Mutating a nanobody against AP complex subunit sigma

The starting design is a nanobody (VHH) with this sequence: QVQLQESGGGLVQAGGSLRLSCAVSGSISIIDGMGWYRQAPGKQREFVASISSDGYTRYRDSVKGRFTISRDNAKNTVYLQMNSLKPEDTAVYYCNAIIDDPVDPIFHNIYWGQGTQVTVSS

Its target is AP complex subunit sigma: MMLFMLLFSRQGKLRLQKWYMAYPDKVKKKITRELVTTILARKPKMCSFLEWKDCKIVYKRYASLYFCCAIEQNDNELLTLEIIHRYVELLDKYFGSVCELDIIFNFEKAYFILDELLIGGEIQETSKKNVLKAIASQDLLQEDEAVEGTLRDIGLL

Computed backbone of the complex, before any changes:
């Protein structure tokens, strides 16, 4: 089970956070600070995996963003890295060379794409084709404000 | 106590131009970015344009080539130059700012203005 995902910049600025475990807000802030500091202190060529407290951390840098996932000890690190790769591919397809600004100002789209991949910390959609279909349908509908309103009415936005 | 003040909205004929301004005041730490959103009656608020602290811009596809976002760092002000306005651009336009938390700059706070009405007549 994935416990949480964090996206942060090379400057250590948090850009997106998804928590699949219920933590108090103070604990979320402490976790975020510790992981951002720890990951940014590592050399660029070091392993994408580390042990942290009672969980495993899988992280990868893509352009200006770090993608950081915490998983349970019995979960698969390589599968988690594949989820990160797929999320990056989808973000790049949607935004065209995604940057941290796209995440901040279009966070609803960033969360929508993530929620097509994961629900409750479990992998839901493994087919790239089906995820790309959902994104393409949303993009087509978003060009029409009336159709965009329909998407929100049925909960797709 | 951060506050955002929009100005420059109004009524304009189709094909006309408006320039919106949004000034940030109060106890301001580092501004990471500023942006514009709009909301037409009965519709959801939608992204229009954004500009980062280092000058990168993004636009909603329907406004590319017509709208230009810019900023004046000395005044903590962002501008939206809106050209070739269409009736479908009619909305309340909201400014926002992404500002570092003054205690913990890993985190940010999002501040919104009160909105300015833009009405484009046919």
């Amino acid at each position: 089970m994935m416990l949480f995902m964090l996206l942060f910049s090379r400057q250590g600025k948090l850009r997106l956070q998804k928590w699949y475990m219920a933590y108090p807000d103070k604990v979320k802030k402490k976790i975020t600070r510790e992981l951002v500091t720890t990951i940014l202190a590592r050399k660029p060529k070091m392993c994408s995996f580390l042990e942290w407290k009672d969980c495993k951390i899988v992280y990868k840098r893509y352009a200006s963003l770090y993608f950081c996932c915490a998983i349970e000890q019995n979960d698969n690190e390589l599968l988690t890295l594949e989820i990160i790769h797929r999320y990056v591919e989808l973000l790049d397809k949607y935004f065209g060379s995604v940057c941290e600004l796209d995440i901040i100002f279009n966070f609803e789209k960033a969360y929508f794409i993530l929620d097509e991949l994961l629900i409750g910390g479990e992998i839901q959609e493994t087919s790239k084709k089906n995820v790309l279909k959902a994104i393409a349908s949303q993009d087509l509908l978003q060009e029409d404000e009336a159709v965009e309103g329909t998407l929100r009415d049925i909960g797709l936005l | 106590q951060v506050q955002l003040q929009e100005s420059g909205g109004g009524l304009v004929q189709a094909g006309g131009s408006l320039r919106l301004s949004c000034a940030v005041s109060g106890s301001i730490s580092i501004i990471d970015g500023m942006g514009w959103y709009r909301q037409a009656p009965g519709k959801q608020r939608e992204f229009v344009a954004s500009i980062s602290s280092d000058g990168y811009t993004r636009y909603r596809d329907s406004v590319k080539g017509r709208f230009t976002i810019s900023r004046d760092n000395a005044k903590n002000t962002v501008y939206l130059q809106m050209n070739s306005l269409k009736p479908e651009d009619t909305a309340v336009y909201y400014c926002n700012a992404i500002i570092d938390d003054p205690v913990d700059p890993i985190f940010h706070n999002i501040y919104w203005g009160q909105g300015t009405q833009v009405t484009v007549s046919s």

Residues are numbered sequentially along each chain, not by an antibody scheme. All structures and binding outcomes here are computational estimates, and none has been measured.

The binder's Tyr37, Phe47, Ser50, Asn96 and Ile98 gather around the target's Phe105. Its CDR3 loop hydrogen-bonds to the backbone of target Leu14 and rests against the helix bearing Lys29, Thr32 and Arg33. Acidic binder residues pair with target Lys13, Arg15 and Arg33, while binder Arg58 pairs with target Asp102. This design is the first running best, and every mutation is made in the binder.

1. Problem: What follows from mutating Tyr56 to Arg in CDR2? Solution: Predicted affinity increases, and this candidate becomes the running best. Tyrosine only grazes target Leu101, while arginine brushes Cys99, Glu100 and Leu101. No salt bridge appears, but a positive charge may suit the neighborhood of Glu100.

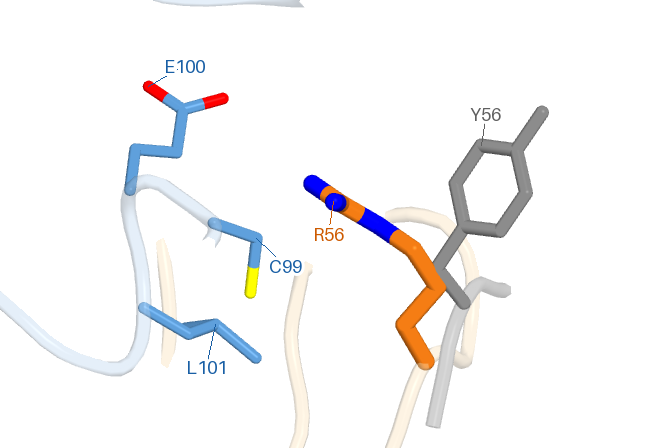
Tyr56 to Arg, with the old side chain in gray, the new one in orange, and target Cys99, Glu100 and Leu101 in blue. Each close-up shows one of several predicted models, with close polar atoms joined by dashes; the text goes by what most predictions agree on, which may be fewer bonds.

2. Problem: How does Asp104 to Pro, in CDR3, fare? Solution: Predicted affinity falls sharply. Aspartate forms a salt bridge with target Arg33, whereas the proline candidate cannot be placed reliably on the target. Losing the charge and constraining the loop could both contribute.

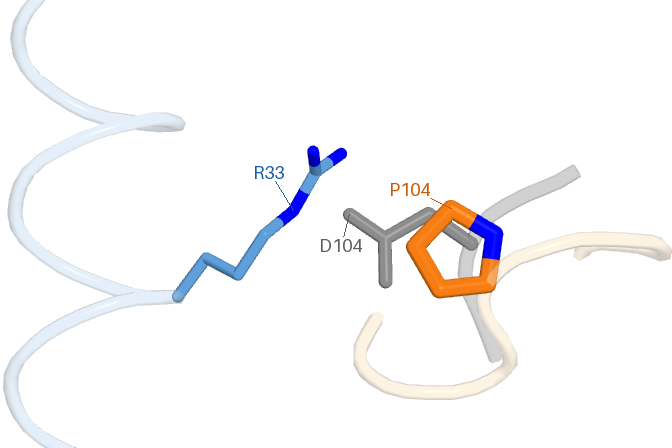
Asp104 to Pro, beside target Arg33.

3. Problem: What does Arg58 to His do in CDR2? Solution: It is expected to hurt badly. Arginine makes a salt bridge with target Asp102 and hydrogen-bonds to the backbone of Phe95, Gly96 and Ser97. Histidine, shorter and mostly neutral, merely rests against Asp102.

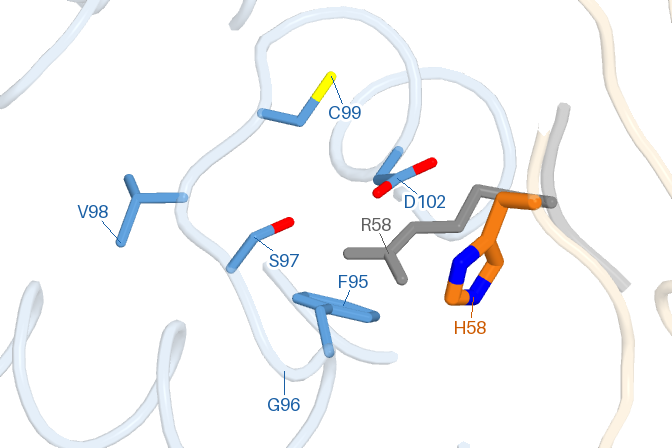
Arg58 to His, with target Phe95 through Cys99 and Asp102.

4. Problem: What about Arg58 to Asn? Solution: Predicted affinity decreases, so Arg58 stays. Asparagine hydrogen-bonds to target Asp102 but gives up the salt bridge and the backbone bonds. Polarity alone apparently cannot replace arginine's reach and charge.

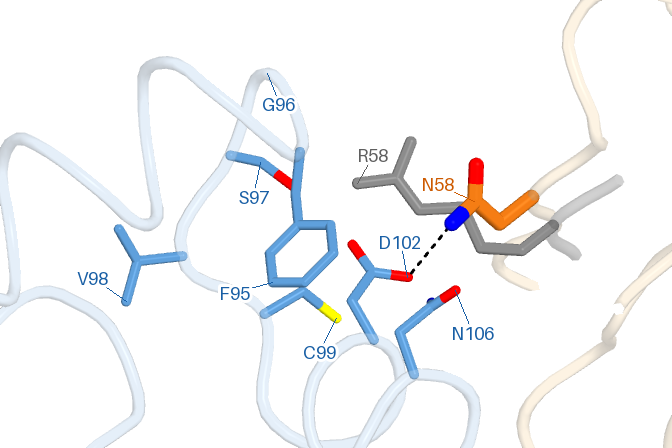
Arg58 to Asn, with target Phe95 through Cys99, Asp102 and Asn106.

5. Problem: What is the effect of Arg56 to Lys in CDR2? Solution: Predicted affinity is about the same, and the running best keeps arginine. Lysine lies against target Cys99 and Leu101, which arginine touches lightly. Either long, positive side chain seems to serve.

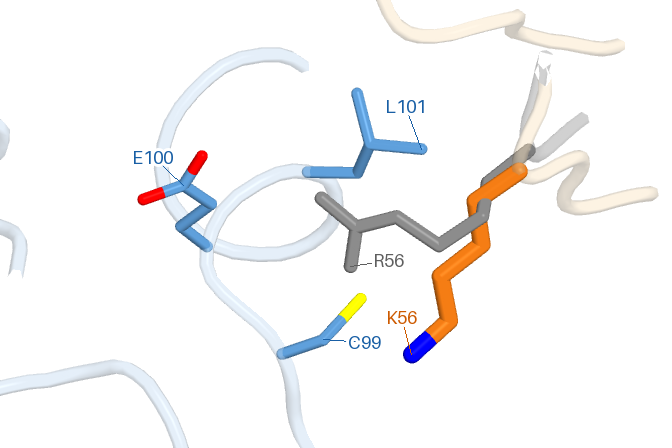
Arg56 to Lys, near target Cys99, Glu100 and Leu101.

6. Problem: How does the complex respond to Asn96 to Trp, at the base of CDR3? Solution: The mutation is predicted to destabilize it severely. Asparagine sits against target Phe105, and with tryptophan no dependable binding arrangement emerges. The large ring system probably overfills the space.

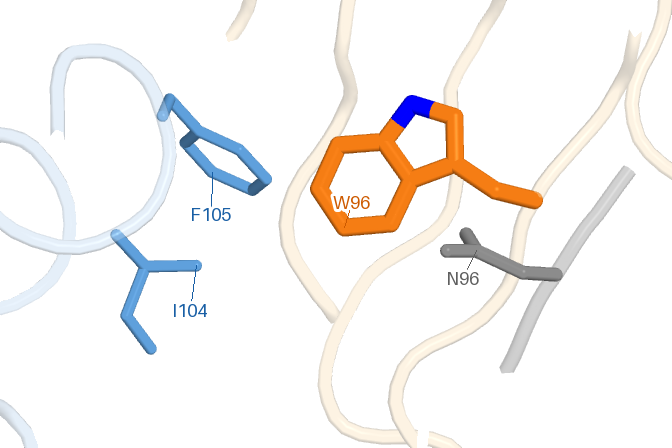
Asn96 to Trp, with target Ile104 and Phe105.

7. Problem: What comes of Ser50 to Asp in CDR2? Solution: Predicted affinity falls steeply. The small serine fits against target Phe105, while the aspartate candidate's placement is uncertain. A likely cause is the cost of burying a charge beside a hydrophobic ring.

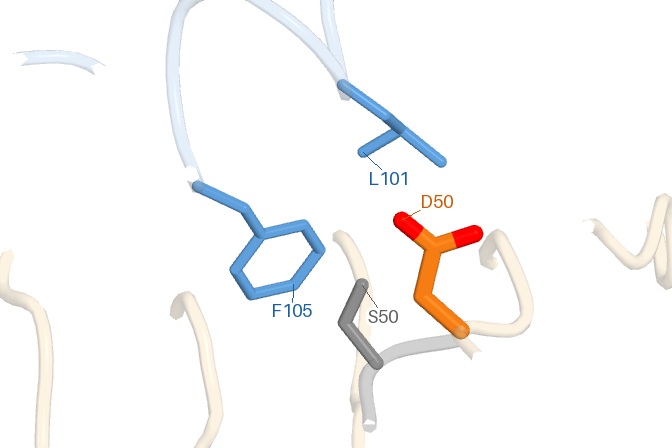
Ser50 to Asp, with target Leu101 and Phe105.

8. Problem: How does Asn96 to Met, in CDR3, compare? Solution: Predicted affinity rises, and Met96 joins Arg56 in the running best. Methionine contacts target Phe105 as asparagine does, but the binder shifts, bringing its Asp32 against target Leu101 and its Ile110 against target Leu156. A flexible, nonpolar chain may fit the ring better, though the new contacts could share the credit.

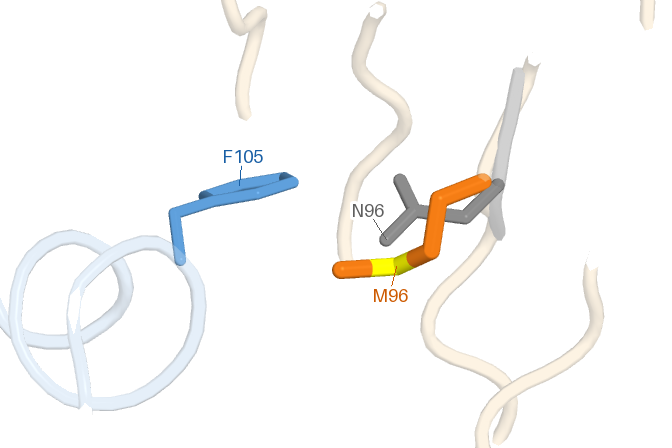
Asn96 to Met beside target Phe105, with the old binder laid onto the new pose.

9. Problem: What happens with Arg56 to Trp in CDR2? Solution: Predicted affinity decreases greatly. Arginine now leans on target Cys99, whereas tryptophan finds no lasting contact. Binder Asp32 also leaves target Leu101, and binder Arg58 loses its bonds to the backbone of target Phe95 and Gly96, suggesting that the bulky ring disturbs the surrounding interface.

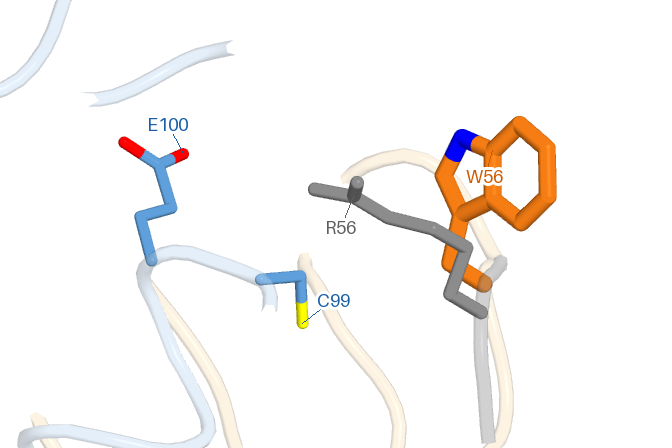
Arg56 to Trp, near target Cys99 and Glu100.

10. Problem: Where does Ile98 to Val, in CDR3, leave the design? Solution: Predicted affinity holds roughly steady, and Ile98 is retained. Both branched side chains meet target Ile104 and Phe105. Binder Ile110 loses touch with target Leu156, apparently at little cost.

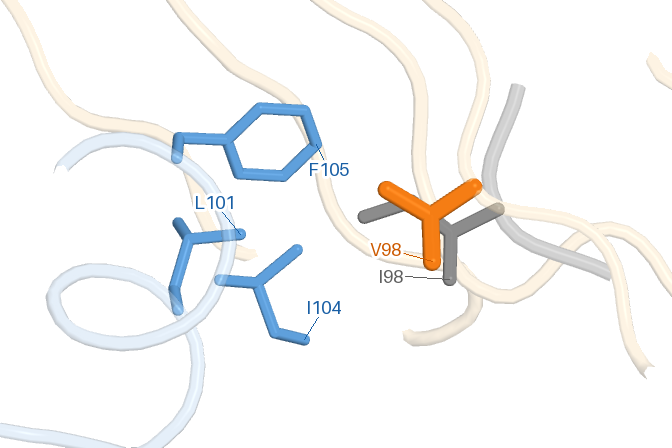
Ile98 to Val, with target Leu101, Ile104 and Phe105.

11. Problem: What does Asp32 to Glu do in CDR1? Solution: It is expected to help, and Glu32 enters the running best. Aspartate pairs with target Lys13 and Arg15 and touches Leu101, while the longer glutamate keeps only the Arg15 salt bridge. Meanwhile binder Asp104 settles against target Arg33, and the backbone of binder Pro105 hydrogen-bonds to target Lys13. The benefit may therefore come from a better-seated CDR3.

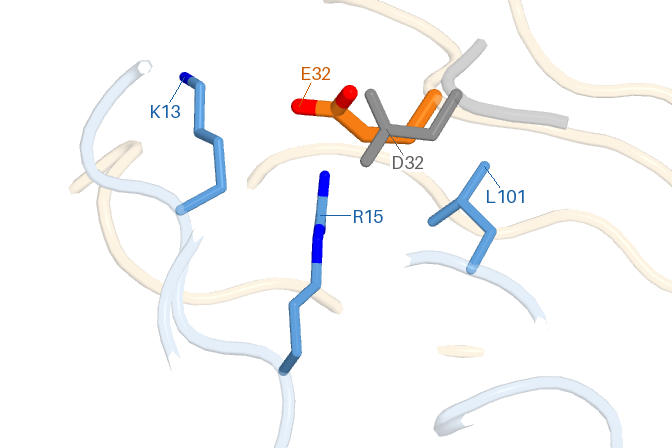
Asp32 to Glu, with target Lys13, Arg15 and Leu101.

12. Problem: How does Ile98 to Phe fare in CDR3? Solution: A large fall in predicted affinity follows. Phenylalanine keeps the contact with target Ile104 but trades Phe105 for Leu101, and binder His108 parts from target Ile104. The ring seems too large for a site that accepts isoleucine or valine.

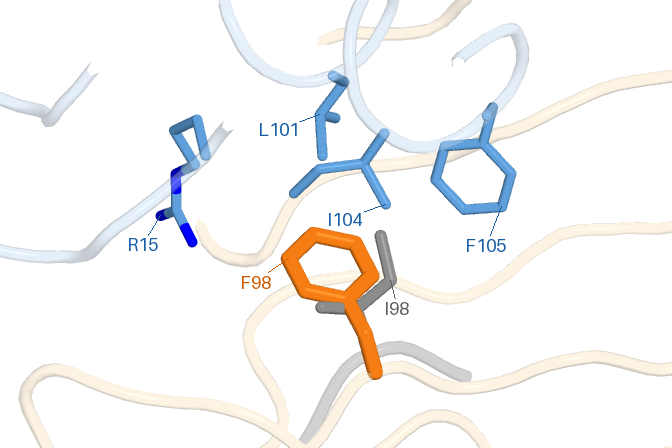
Ile98 to Phe, with target Arg15, Leu101, Ile104 and Phe105.

13. Problem: What results from Met96 to Leu in CDR3? Solution: The mutation is predicted to destabilize the complex strongly. Both residues touch target Phe105, so the contacts do not explain the loss. Leucine may lack methionine's reach and flexibility, and hydrophobicity alone does not appear sufficient.

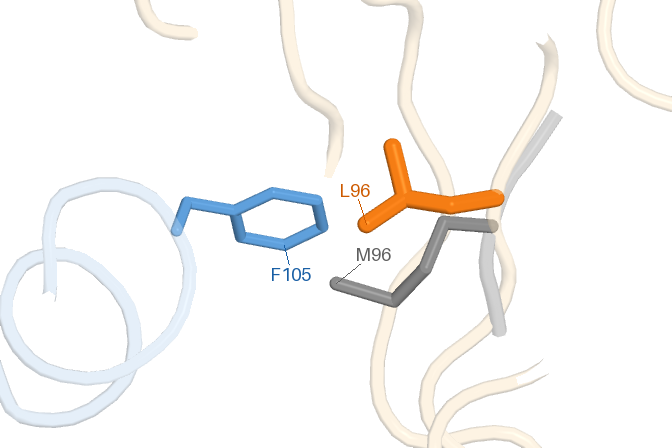
Met96 to Leu, beside target Phe105.

14. Problem: What is the effect of Phe107 to Val in CDR3? Solution: Predicted affinity falls a long way. The ring spans target Leu14, Lys29 and Thr32, while valine, probably too short, holds no consistent contact. Binder Ile106 picks up target Thr32, but binder Asp104 no longer presses against target Arg33.

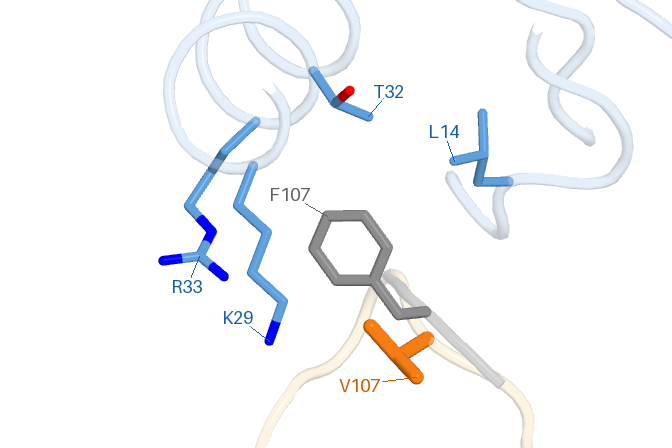
Phe107 to Val, with target Leu14, Lys29, Thr32 and Arg33.

15. Problem: What about Phe107 to Pro? Solution: This is expected to hurt severely, and the candidate has no trustworthy docked position. Proline removes the ring that covers target Leu14, Lys29 and Thr32, and it may distort the loop where neighboring residues bond to the target backbone.

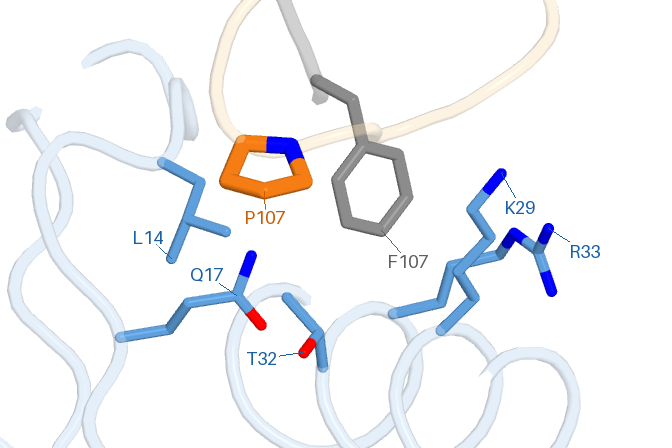
Phe107 to Pro, laid onto the earlier design's pose, with target Leu14, Gln17, Lys29, Thr32 and Arg33.

16. Problem: What follows from Asp54 to Gly in CDR2? Solution: Predicted affinity is essentially unchanged, so Asp54 stays. Neither residue engages the target steadily. Binder Arg56 gains a hydrogen bond to the backbone of target Ser97, without evident benefit.

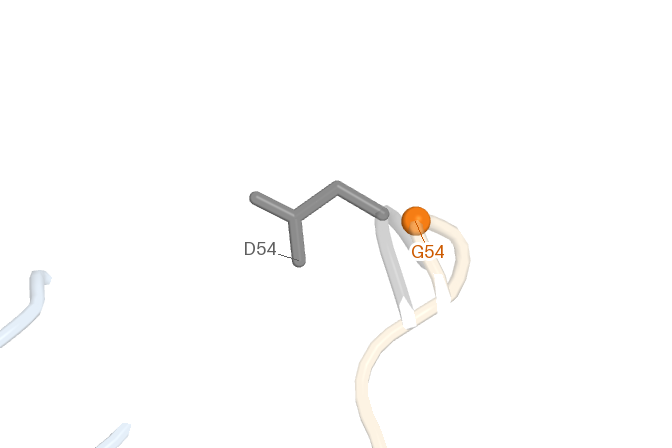
Asp54 to Gly, with no target residue close enough to be drawn.

The best design overall combines Tyr56 to Arg, Asn96 to Met and Asp32 to Glu. Its predicted affinity is far above that of the start, and its interface is modelled with confidence.

Final sequence: QVQLQESGGGLVQAGGSLRLSCAVSGSISIIEGMGWYRQAPGKQREFVASISSDGRTRYRDSVKGRFTISRDNAKNTVYLQMNSLKPEDTAVYYCMAIIDDPVDPIFHNIYWGQGTQVTVSS

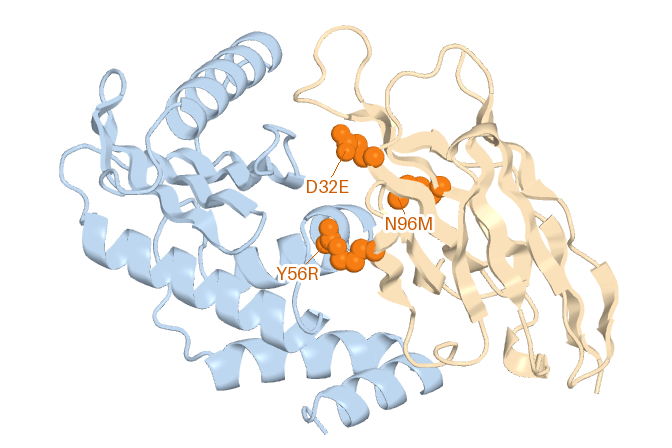
The whole final complex, with the target in pale blue, the binder in pale orange, and side chains that differ from the start as orange spheres.

For this target, the predictions favor a closely fitted pocket around its Phe105. The binder builds it from the framework aromatics Tyr37 and Phe47, a small neutral Ser50, a flexible methionine at 96, and isoleucine or valine at 98. Further along CDR3, they favor the aromatic Phe107 against target Leu14, Lys29 and Thr32, flanked by binder Ile106 and His108 bonding to the target backbone.

Around these patches, the predictions favor complementary charge: binder Arg58 for target Asp102, Asp104 for target Arg33, Glu32 for target Arg15, and arginine or lysine at 56 near target Glu100. Binder Asp100 also pairs with target Lys13, although no candidate tests it. The changes predicted to weaken binding, and so best avoided, are bulky rings at binder positions 56, 96 or 98, leucine at 96, aspartate at 50, shorter side chains at 58 or 107, and proline at 104 or 107.